The target is a type II toxin-antitoxin system HicA family toxin from Actinomycetes: MPVLVMAPLTSATMGEQWPSLRGRRMRAILERLCGDPVRREGSHCTFRSPKTGELFTFAYHDNREIRGHMVRRILVVDVGLKTEEARREAR

The starting binder is an antibody Fv: VH: QVQLVESGAEVKKPGSSVKVSCKASGGTSSSPGVSWVRQAPGRGLEWMGRFHTILGIANYAQNFPGRVTITADKSTSTVYMELRSLTSDDTAVYYCARDYGGYGLHVWGQGTMVTVSS VL: AIRMTQSPSTLSASVGDRVTITCRASQTVDKLLAWYQQKPGKAPKLLIYDASKLHSGVPSRFSGSGSGTEFTLTISSLQPDDFATYYCQQDVDGNAFTFGQGTRLEIK

Computed backbone of the complex, before any changes:
């Protein structure tokens, strides 16, 4: 039987969206989770991922909104949170 | 001001383990983390690993494969470093230092001397 | 791992001298380099971070410079309190922080 019945991924995630955050709120979350930035150059802050030990850079603008997909990427990929942990942080 | 206070000196036999504590005062267990650095007599500084107290994640230096475990007790604001299978090469002062501060290791414990001898 | 090499290993100098200690990395560390001072029986103290920025409370006679693979620590007018061992440290690889082997600064 070659047919693999797979639920569409949309059914698992349809009811949830990632909030947009203001830049200063995202920075506050990053400073709490990653500590102080290891480098700051203009609007760019470099943090160390607590999960991987690797550096990542966040472009920071106080009053600009960071779109939900970017909020998710920063918290899940760069910081290394599990998806549910990242949702709780972003609320 | 956060201060780090380590446990007292220890004398150990080869093959045993040592567990050094590092207690933070003036901070909470939600502080970002602690690194462990050791220094053999007359030698330089050697990073051993780190522990992130909020996320409960440890990262270890490759020089200590399987021998180092770093844990924490939130109720006492204490981080522990355990080094197993000791040899005389492990005779050193063991420091804890606040990590994830972004701008180098600026808060250090006083150091714990561990002597491994028969 | 990124190797950090300091020179000289030992430096003799007199109070009032200008001294320079060099640190070289085996690969680029950008400006993510720190300098520490350590006296016998004491924990290291942070002097310089990000290659050139003074840590709070560090006297202004200390300065750092460099980027990439070569860095210097300079003490413009050596004081009695400055006789100590100095270490550089790369802050790029968070899973393998490496320190230089140290430079012992002695009174002449």
């Amino acid at each position: 039987m070659p047919v693999l019945v797979m639920a569409p991924l949309t059914s698992a995630t349809m009811g949830e969206q990632w909030p947009s955050l203001r830049g200063r709120r995202m920075r506050a979350i990053l400073e709490r989770l990653c500590g102080d930035p290891v480098r700051r150059e203009g609007s760019h802050c470099t943090f160390r991922s607590p999960k991987t030990g690797e550096l990542f850079t966040f472009a920071y603008h106080d009053n600009r909104e960071i779109r939900g997909h970017m909020v998710r990427r920063i918290l899940v990929v760069d910081v290394g949170l599990k998806t549910e942990e990242a949702r709780r942080e972003a609320r | 001001q956060v201060q780090l206070v380590e446990s007292g000196a220890e004398v150990k036999k080869p093959g045993s383990s040592v567990k050094v504590s590092c207690k933070a005062s003036g901070g909470t267990s939600s502080s970002p983390g602690v690194s462990w650095v050791r220094q053999a007599p007359g030698r330089g500084l050697e990073w051993m690993g780190r522990f992130h107290t909020i996320l409960g994640i440890a990262n270890y230096a490759q020089n200590f494969p399987g021998r180092v475990t770093i844990t924490a007790d939130k109720s006492t604001s204490t981080v522990y470093m355990e080094l197993r299978s000791l040899t005389s090469d492990d005779t050193a002062v063991y420091y804890c230092a606040r990590d994830y501060g972004g701008y180098g290791l600026h808060v250090w414990g006083q150091g714990t001397m561990v002597t491994v001898s028969s | 791992a990124i190797r950090m090499t300091q020179s000289p290993s030992t430096l003799s100098a007199s109070v009032g001298d200008r001294v320079t200690i060099t640190c070289r990395a085996s690969q680029t560390v950008d400006k993510l380099l720190a300098w520490y001072q350590q006296k016998p029986g004491k924990a290291p103290k942070l002097l310089i971070y990000d290659a050139s920025k003074l840590h709070s409370g560090v006297p202004s006679r200390f300065s750092g410079s460099g980027s990439g693979t070569e860095f210097t620590l300079t003490i413009s007018s050596l004081q009695p309190d400055d006789f100590a061992t100095y270490y550089c440290q790369q802050d790029v690889d968070g899973n393998a922080f490496t320190f230089g082997q140290g430079t012992r600064l002695e009174i002449k």

The site centres on two stretches of the toxin, Arg32 to Arg39 and Arg48 to Leu55, together with Val79 to Leu81. It mixes charged side chains, mostly basic, with hydrophobic ones and exposed loop backbone.

Antibody residues carry H: or L: for the heavy or light chain, target residues have no prefix, and numbering is sequential along each chain. All structures and binding changes here come from computation, not measurement. Each mutant is compared with the parent, the best design so far.

## Mutant 1

What does H:Tyr100Glu/L:Lys31Ile do in CDR-H3 and CDR-L1?

Prediction: The pair is expected to hurt. In the parent, H:Tyr100 rests against Pro50 and L:Lys31 grazes Arg39. The mutant cannot be placed reliably on the target, so its contacts are unknown, and neither mutation can be blamed alone.

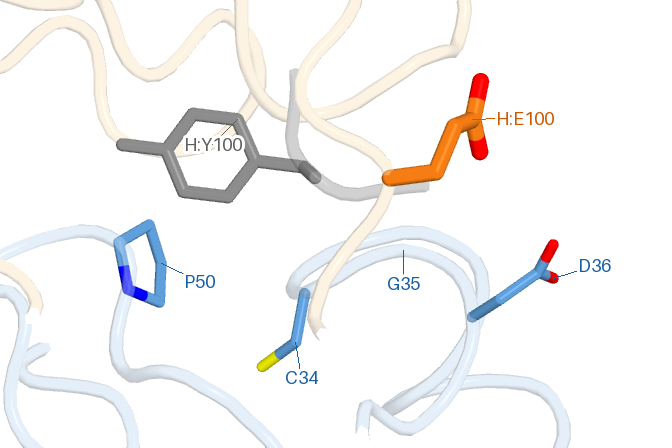
H:Tyr100Glu is laid onto the parent's pose near Cys34, Gly35, Asp36 and Pro50, with the old side chain gray, the new one orange and target residues blue. In every panel, a dashed line is a polar contact in that particular model; the discussion ignores those that don't recur across predictions.

## Mutant 2

How does L:Val92Lys fare in CDR-L3?

Prediction: It outperforms in silico and becomes the parent. The valine's backbone hydrogen-bonds to Arg48, whereas the lysine only brushes Arg48 and Leu55. The salt bridge from L:Asp30 to Arg39 also disappears, so the contacts do not explain the gain.

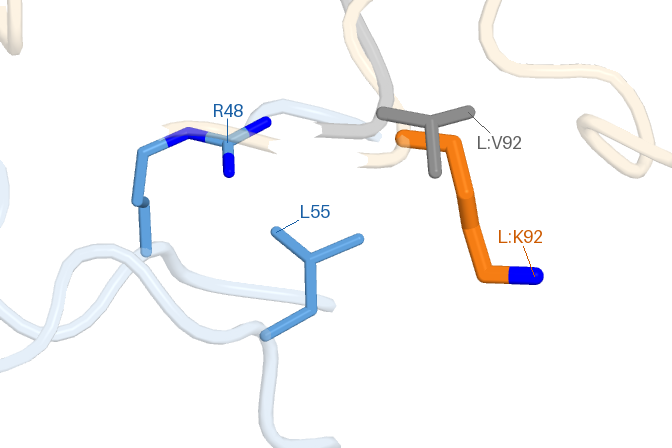
L:Val92Lys is shown beside Arg48 and Leu55.

## Mutant 3

What follows from H:Gly101Ser/L:Lys53Asn, in CDR-H3 and CDR-L2?

Prediction: The combination is predicted to be deleterious. H:Gly101 lightly touches Gly35 and Asp36, while serine makes similarly faint contact with Cys34, Asp36, Pro37, Val38 and Arg48. L:Asn53 gives up the lysine's glancing contact with Arg40. The loop may need glycine's small size or flexibility, but the mutations are not separated here.

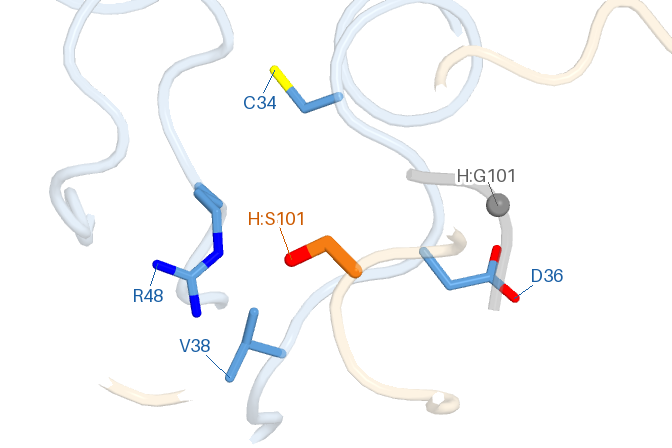
H:Gly101Ser appears with Cys34, Asp36, Val38 and Arg48, the parent laid onto the new pose.

## Mutant 4

What happens when H:Tyr103Ala removes a ring from CDR-H3?

Prediction: The change is predicted to be neutral, and the parent stays. Tyrosine lies against Asp36, Pro37 and Val38 and hydrogen-bonds to Arg40; alanine hardly reaches Asp36. For all its contacts, the ring apparently brings little net benefit.

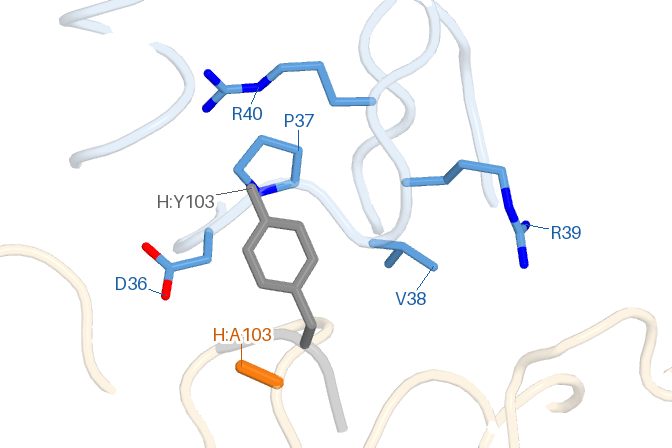
H:Tyr103Ala is shown with the stretch from Asp36 to Arg40.

## Mutant 5

How does the design respond to H:Leu55Asp in CDR-H2?

Prediction: This mutation is predicted to be severely damaging. Leucine nestles against Pro50 and Leu81, while the aspartate mutant has no dependable binding geometry. A likely reason is the cost of stripping water from a carboxylate to set it against nonpolar side chains.

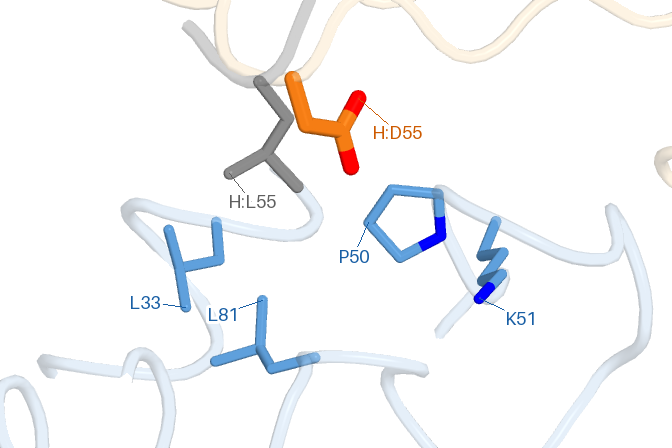
H:Leu55Asp is laid onto the parent's pose among Leu33, Pro50, Lys51 and Leu81.

## Mutant 6

What does H:Tyr103Ser do in CDR-H3?

Prediction: It is expected to help, and is carried forward. Serine trades the tyrosine's broad contacts for packing and a hydrogen bond at Asp36. H:Gly102 also gains a backbone-to-backbone hydrogen bond with Asp36, and H:Ile54 meets Leu33. Since alanine is neutral here, the benefit probably involves the short hydroxyl side chain as well as the space it frees.

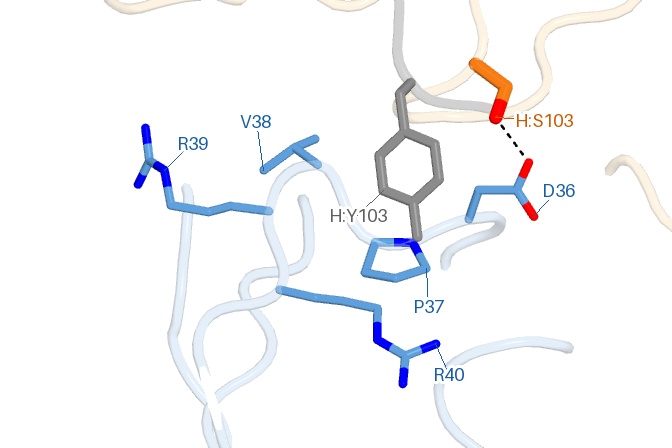
H:Tyr103Ser is drawn alongside Asp36 to Arg40.

## Mutant 7

What comes of H:His52Asn/H:Ile57Leu, both in CDR-H2?

Prediction: Together they are predicted to be advantageous, and both enter the parent. Asparagine preserves histidine's hydrogen bond to the Leu33 backbone and its contact with Pro50. Leucine keeps isoleucine's contact with Lys51 and adds Pro50.

Nearby, H:Asn59 bonds to the Lys51 backbone and H:Ile54 meets Arg32, although H:Arg50 approaches the like-charged Arg48. The whole loop may sit more snugly, but neither mutation can claim sole credit.

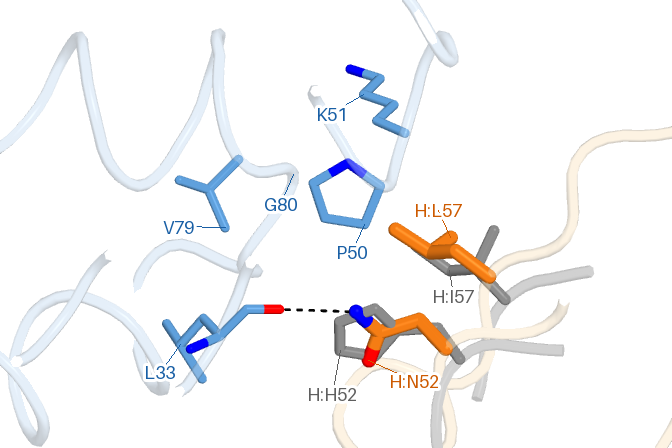
H:His52Asn/H:Ile57Leu is shown with Leu33, Pro50, Lys51, Val79 and Gly80.

## Mutant 8

How does L:Phe97Gln in CDR-L3 compare with the parent?

Prediction: It is predicted to be tolerated, but is not kept. Phenylalanine leans on Arg48, while glutamine has no lasting target contact, and H:Pro32 leaves Gly35. A salt bridge gained between L:Asp91 and Arg48 may offset these losses.

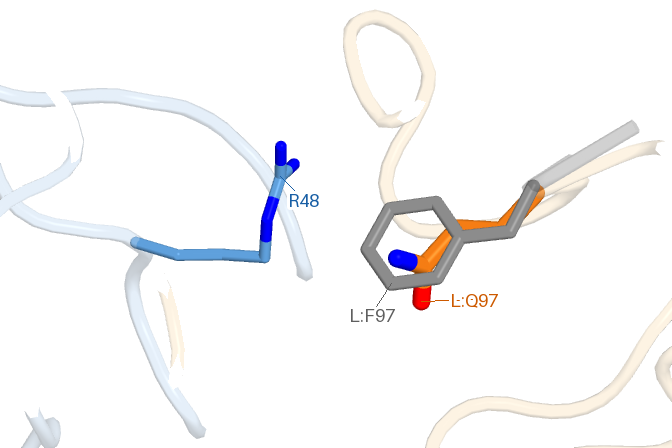
L:Phe97Gln appears with Arg48.

## Mutant 9

What is the effect of H:Tyr100Arg/L:Asp91Tyr, in CDR-H3 and CDR-L3?

Prediction: The pair is predicted to be beneficial and gives the new parent. Both positions keep their backbone hydrogen bonds, H:Arg100 with Asp36 and L:Tyr91 with Arg48. H:Leu55 now reaches Leu33, and L:Lys92 packs against Leu55 and bonds through its backbone to Arg48. In exchange, H:Pro32 leaves Leu33, H:Ile54 leaves Arg32, and H:Ser103 loses its bond to Asp36. The gain may reflect this wider adjustment and cannot be assigned to either mutation.

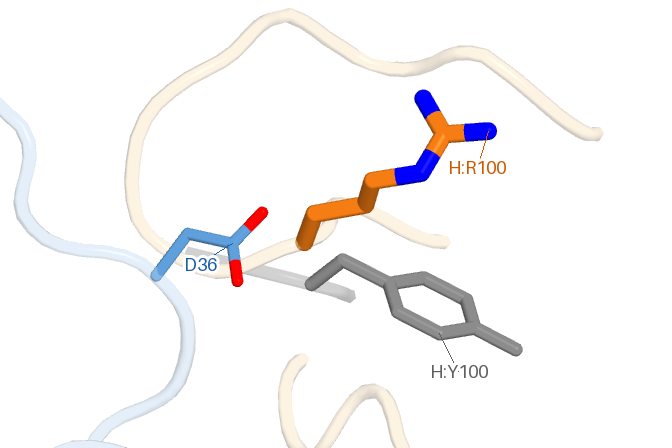
H:Tyr100Arg is drawn with Asp36.

## Mutant 10

What happens when H:Asn59Phe/H:Gly102Trp puts aromatic rings in CDR-H2 and CDR-H3?

Prediction: The mutant underperforms in silico. Phenylalanine loses asparagine's bond to the Lys51 backbone and merely skims Lys51 and Thr52. Tryptophan turns glycine's light contact with Asp36, Pro37 and Val38 into packing, with a hydrogen bond to Asp36.

H:Pro32 gains Cys34, and H:Arg100 swaps its backbone bond with Asp36 for a salt bridge, but L:Asp30 loses its bridge to Arg39 and L:Phe97 its packing against Arg48. The losses seem to outweigh the added contacts.

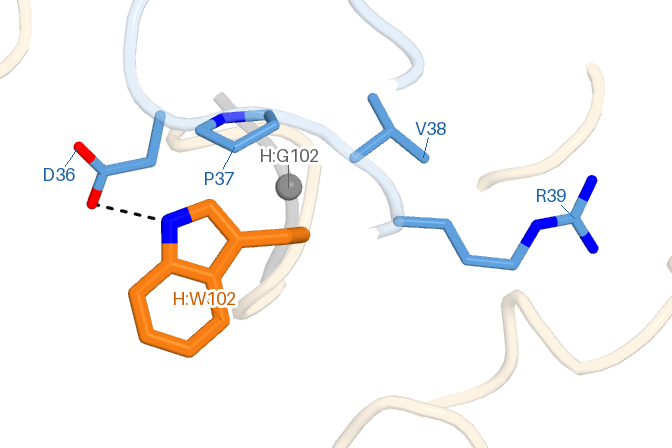
H:Gly102Trp is shown with Asp36, Pro37, Val38 and Arg39.

## Mutant 11

What does the added hydroxyl of L:Phe97Tyr do in CDR-L3?

Prediction: Little change is expected, and phenylalanine stays. The ring's contact with Arg48 becomes faint, and L:Lys92 loses its backbone bond to that residue. A new salt bridge between H:Arg100 and Asp36 perhaps compensates.

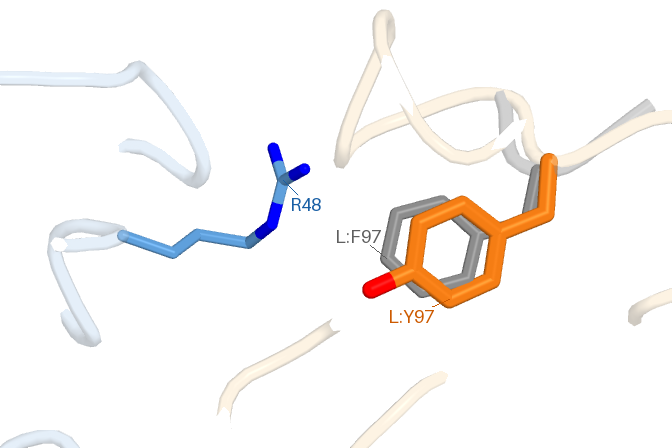
L:Phe97Tyr is drawn beside Arg48.

## Mutant 12

How does H:Gly101Asp fare in CDR-H3?

Prediction: It is expected to hurt badly. Glycine only grazes Cys34, Gly35, Asp36 and Val38, whereas aspartate presses against Asp36 and Val38. H:Gly102 gains a backbone bond to Arg48, but L:Lys92 loses its own, along with its packing against Leu55. Crowding is a plausible cause, perhaps made worse by bringing two acidic residues together.

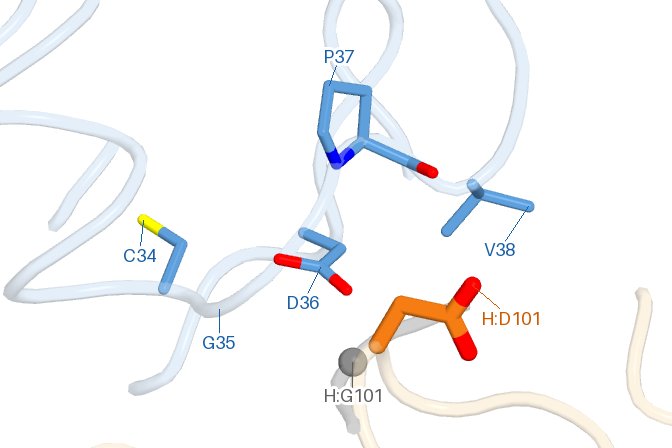
H:Gly101Asp appears with the stretch from Cys34 to Val38.

## Mutant 13

What results from H:Gly102Ser/L:Lys92Tyr, in CDR-H3 and CDR-L3?

Prediction: This pair is predicted to be damaging. In the parent, H:Gly102 lies lightly along Asp36 to Val38, and L:Lys92 engages Arg48 and Leu55. The mutant docks differently, with serine hydrogen-bonded to Glu31 and tyrosine packing and backbone-bonding at Arg25. With the antibody repositioned, these new bonds cannot be read as additions to the old interface.

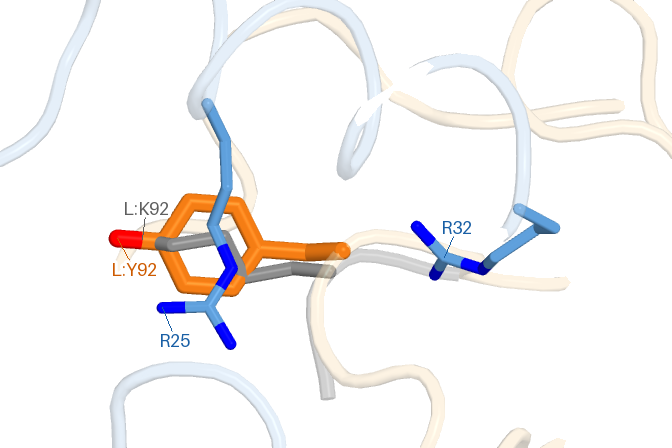
L:Lys92Tyr is shown with Arg25 and Arg32, the parent laid onto the new pose.

## Mutant 14

What does L:Val29Ile do in CDR-L1?

Prediction: It roughly matches the parent in silico and is not adopted. Neither valine nor isoleucine makes consistent contact with the target, which fits a neutral result. L:Lys92 does lose its packing against Leu55, at no evident cost.

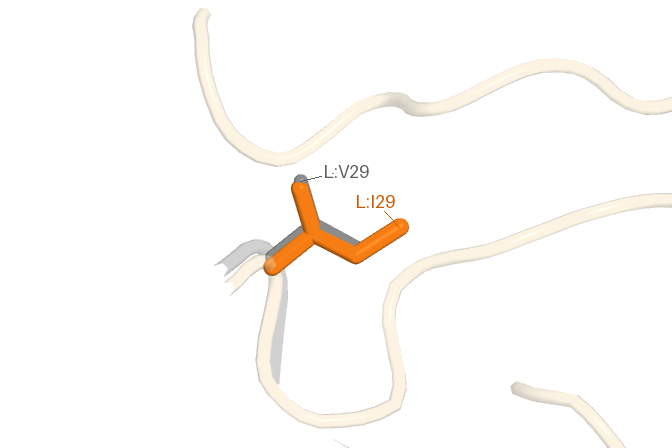
L:Val29Ile is shown with no target residue close enough to draw.

## Mutant 15

What comes of H:Leu57Thr/L:Tyr91Phe, in CDR-H2 and CDR-L3?

Prediction: The combination is predicted to be deleterious. Threonine retains leucine's contacts with Pro50 and Lys51 and adds a bond to the Pro50 backbone, while phenylalanine retains the backbone bond to Arg48. The cost may lie with their neighbours: H:Leu55 leaves Leu33, H:Asn59 loses its bond to Lys51, and L:Lys92 its bond to Arg48.

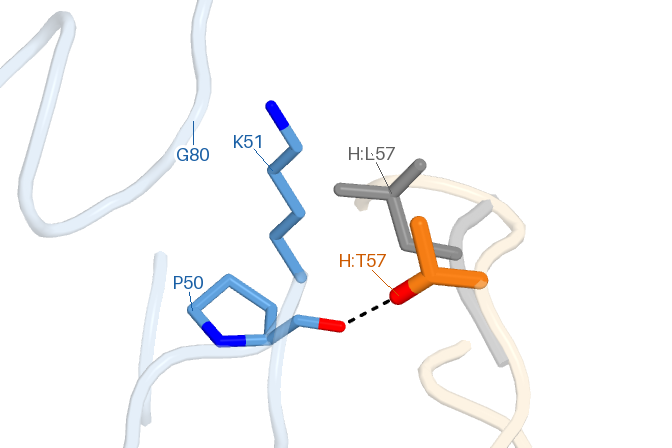
H:Leu57Thr is drawn with Pro50, Lys51 and Gly80.

## Mutant 16

What happens when H:Arg100Asp reverses a charge in CDR-H3?

Prediction: The reversal is predicted to be tolerated, though the parent keeps arginine. The backbone-to-backbone bond with Asp36 survives, even as like charges come close and L:Lys92 slips off Leu55. This suggests that, in this parent, the position works mainly through its backbone.

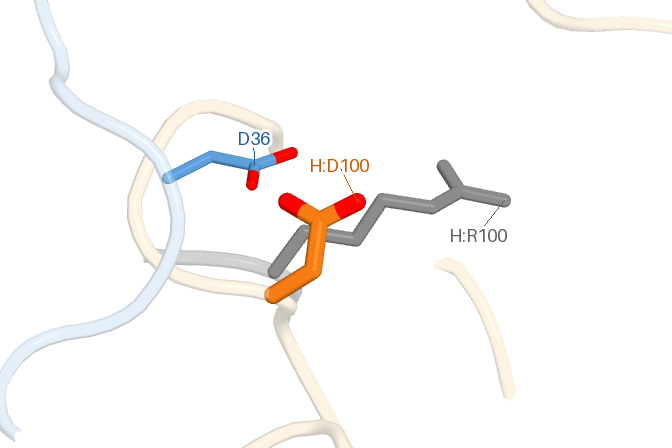
H:Arg100Asp appears beside Asp36.

## Mutant 17

How does the design respond to H:Gly101Tyr in CDR-H3?

Prediction: It underperforms in silico. Tyrosine replaces glycine's faint contacts with packing against Cys34 and Arg48, while H:Ile54 regains Arg32 and H:Ser103 its bond to Asp36. These gains do not account for the result. Taken with the serine and aspartate mutants, it hints that the loop favors glycine's size or backbone freedom.

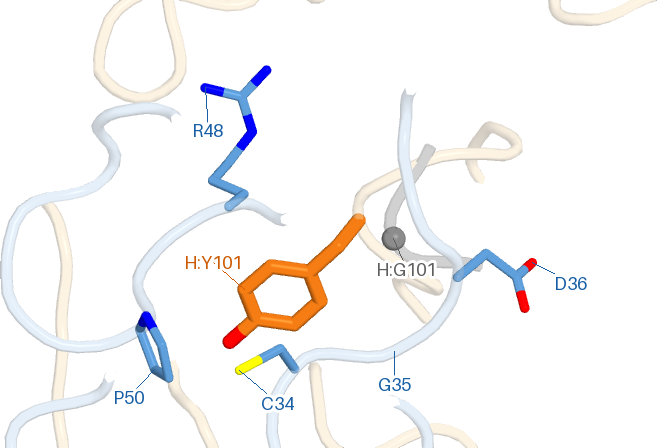
H:Gly101Tyr is shown with Cys34, Gly35, Asp36, Arg48 and Pro50.

## Mutant 18

What is the effect of H:Leu55Phe in CDR-H2?

Prediction: It is predicted to be strongly deleterious. Leucine fits among Leu33, Pro50 and Leu81; phenylalanine keeps the latter two but exchanges Leu33 for Val79. H:Asn52 and H:Asn59 lose their bonds to the target backbone, and H:Leu57 comes away from Pro50. The larger ring probably unseats the loop, so hydrophobicity alone seems insufficient here.

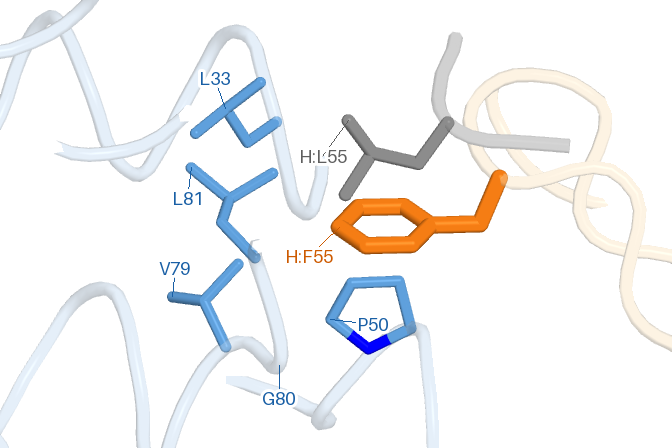
H:Leu55Phe is drawn among Leu33, Pro50, Val79, Gly80 and Leu81.

## What this target wants

The best design is mutant 9, which far outperforms the start in silico and has a confidently predicted interface. It carries H:His52Asn/H:Ile57Leu/H:Tyr100Arg/H:Tyr103Ser/L:Asp91Tyr/L:Val92Lys.

Its sequence is: VH: QVQLVESGAEVKKPGSSVKVSCKASGGTSSSPGVSWVRQAPGRGLEWMGRFNTILGLANYAQNFPGRVTITADKSTSTVYMELRSLTSDDTAVYYCARDRGGSGLHVWGQGTMVTVSS VL: AIRMTQSPSTLSASVGDRVTITCRASQTVDKLLAWYQQKPGKAPKLLIYDASKLHSGVPSRFSGSGSGTEFTLTISSLQPDDFATYYCQQYKDGNAFTFGQGTRLEIK

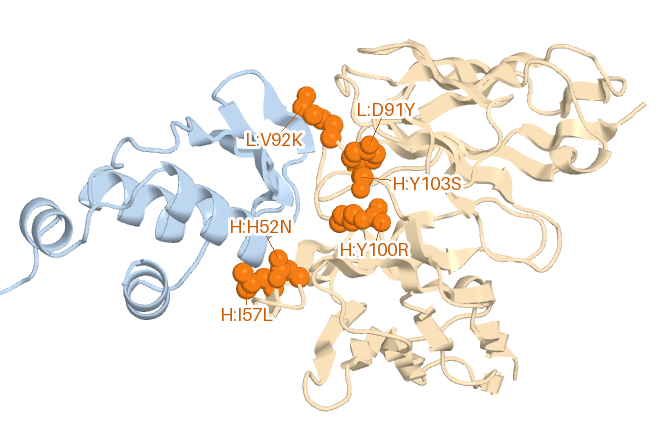
The whole final complex shows the target in pale blue and the binder in pale orange, with side chains that differ from the start as orange spheres.

The predictions favor a closely fitted CDR-H2 around Pro50. H:Leu55 supplies a medium-sized aliphatic side chain against Leu33, Pro50 and Leu81, and H:Leu57 covers Pro50 and Lys51. On either side, H:Asn52 and H:Asn59 offer small polar groups to the target backbone.

Along the Asp36 loop, they favor small residues: H:Gly101, H:Ser103 and probably H:Gly102, which is only changed in pairs. H:Arg100 bonds through its backbone, and its charge appears to matter little.

The light chain holds Arg48 through the backbones of L:Tyr91 and L:Lys92, with lysine preferred to valine, while the ring of L:Phe97 appears replaceable. L:Leu32 against Val38, L:Asp30 paired with Arg39, and bonds from L:Gly94 to Gly53 and L:Asn95 to Thr52 complete the modelled interface, though these positions are not varied.

The predictions argue most strongly against aspartate or phenylalanine in place of H:Leu55, and aspartate in place of H:Gly101. More broadly, they tend to disfavor bulk that gains local contact at the expense of neighbouring hydrogen bonds to the target backbone.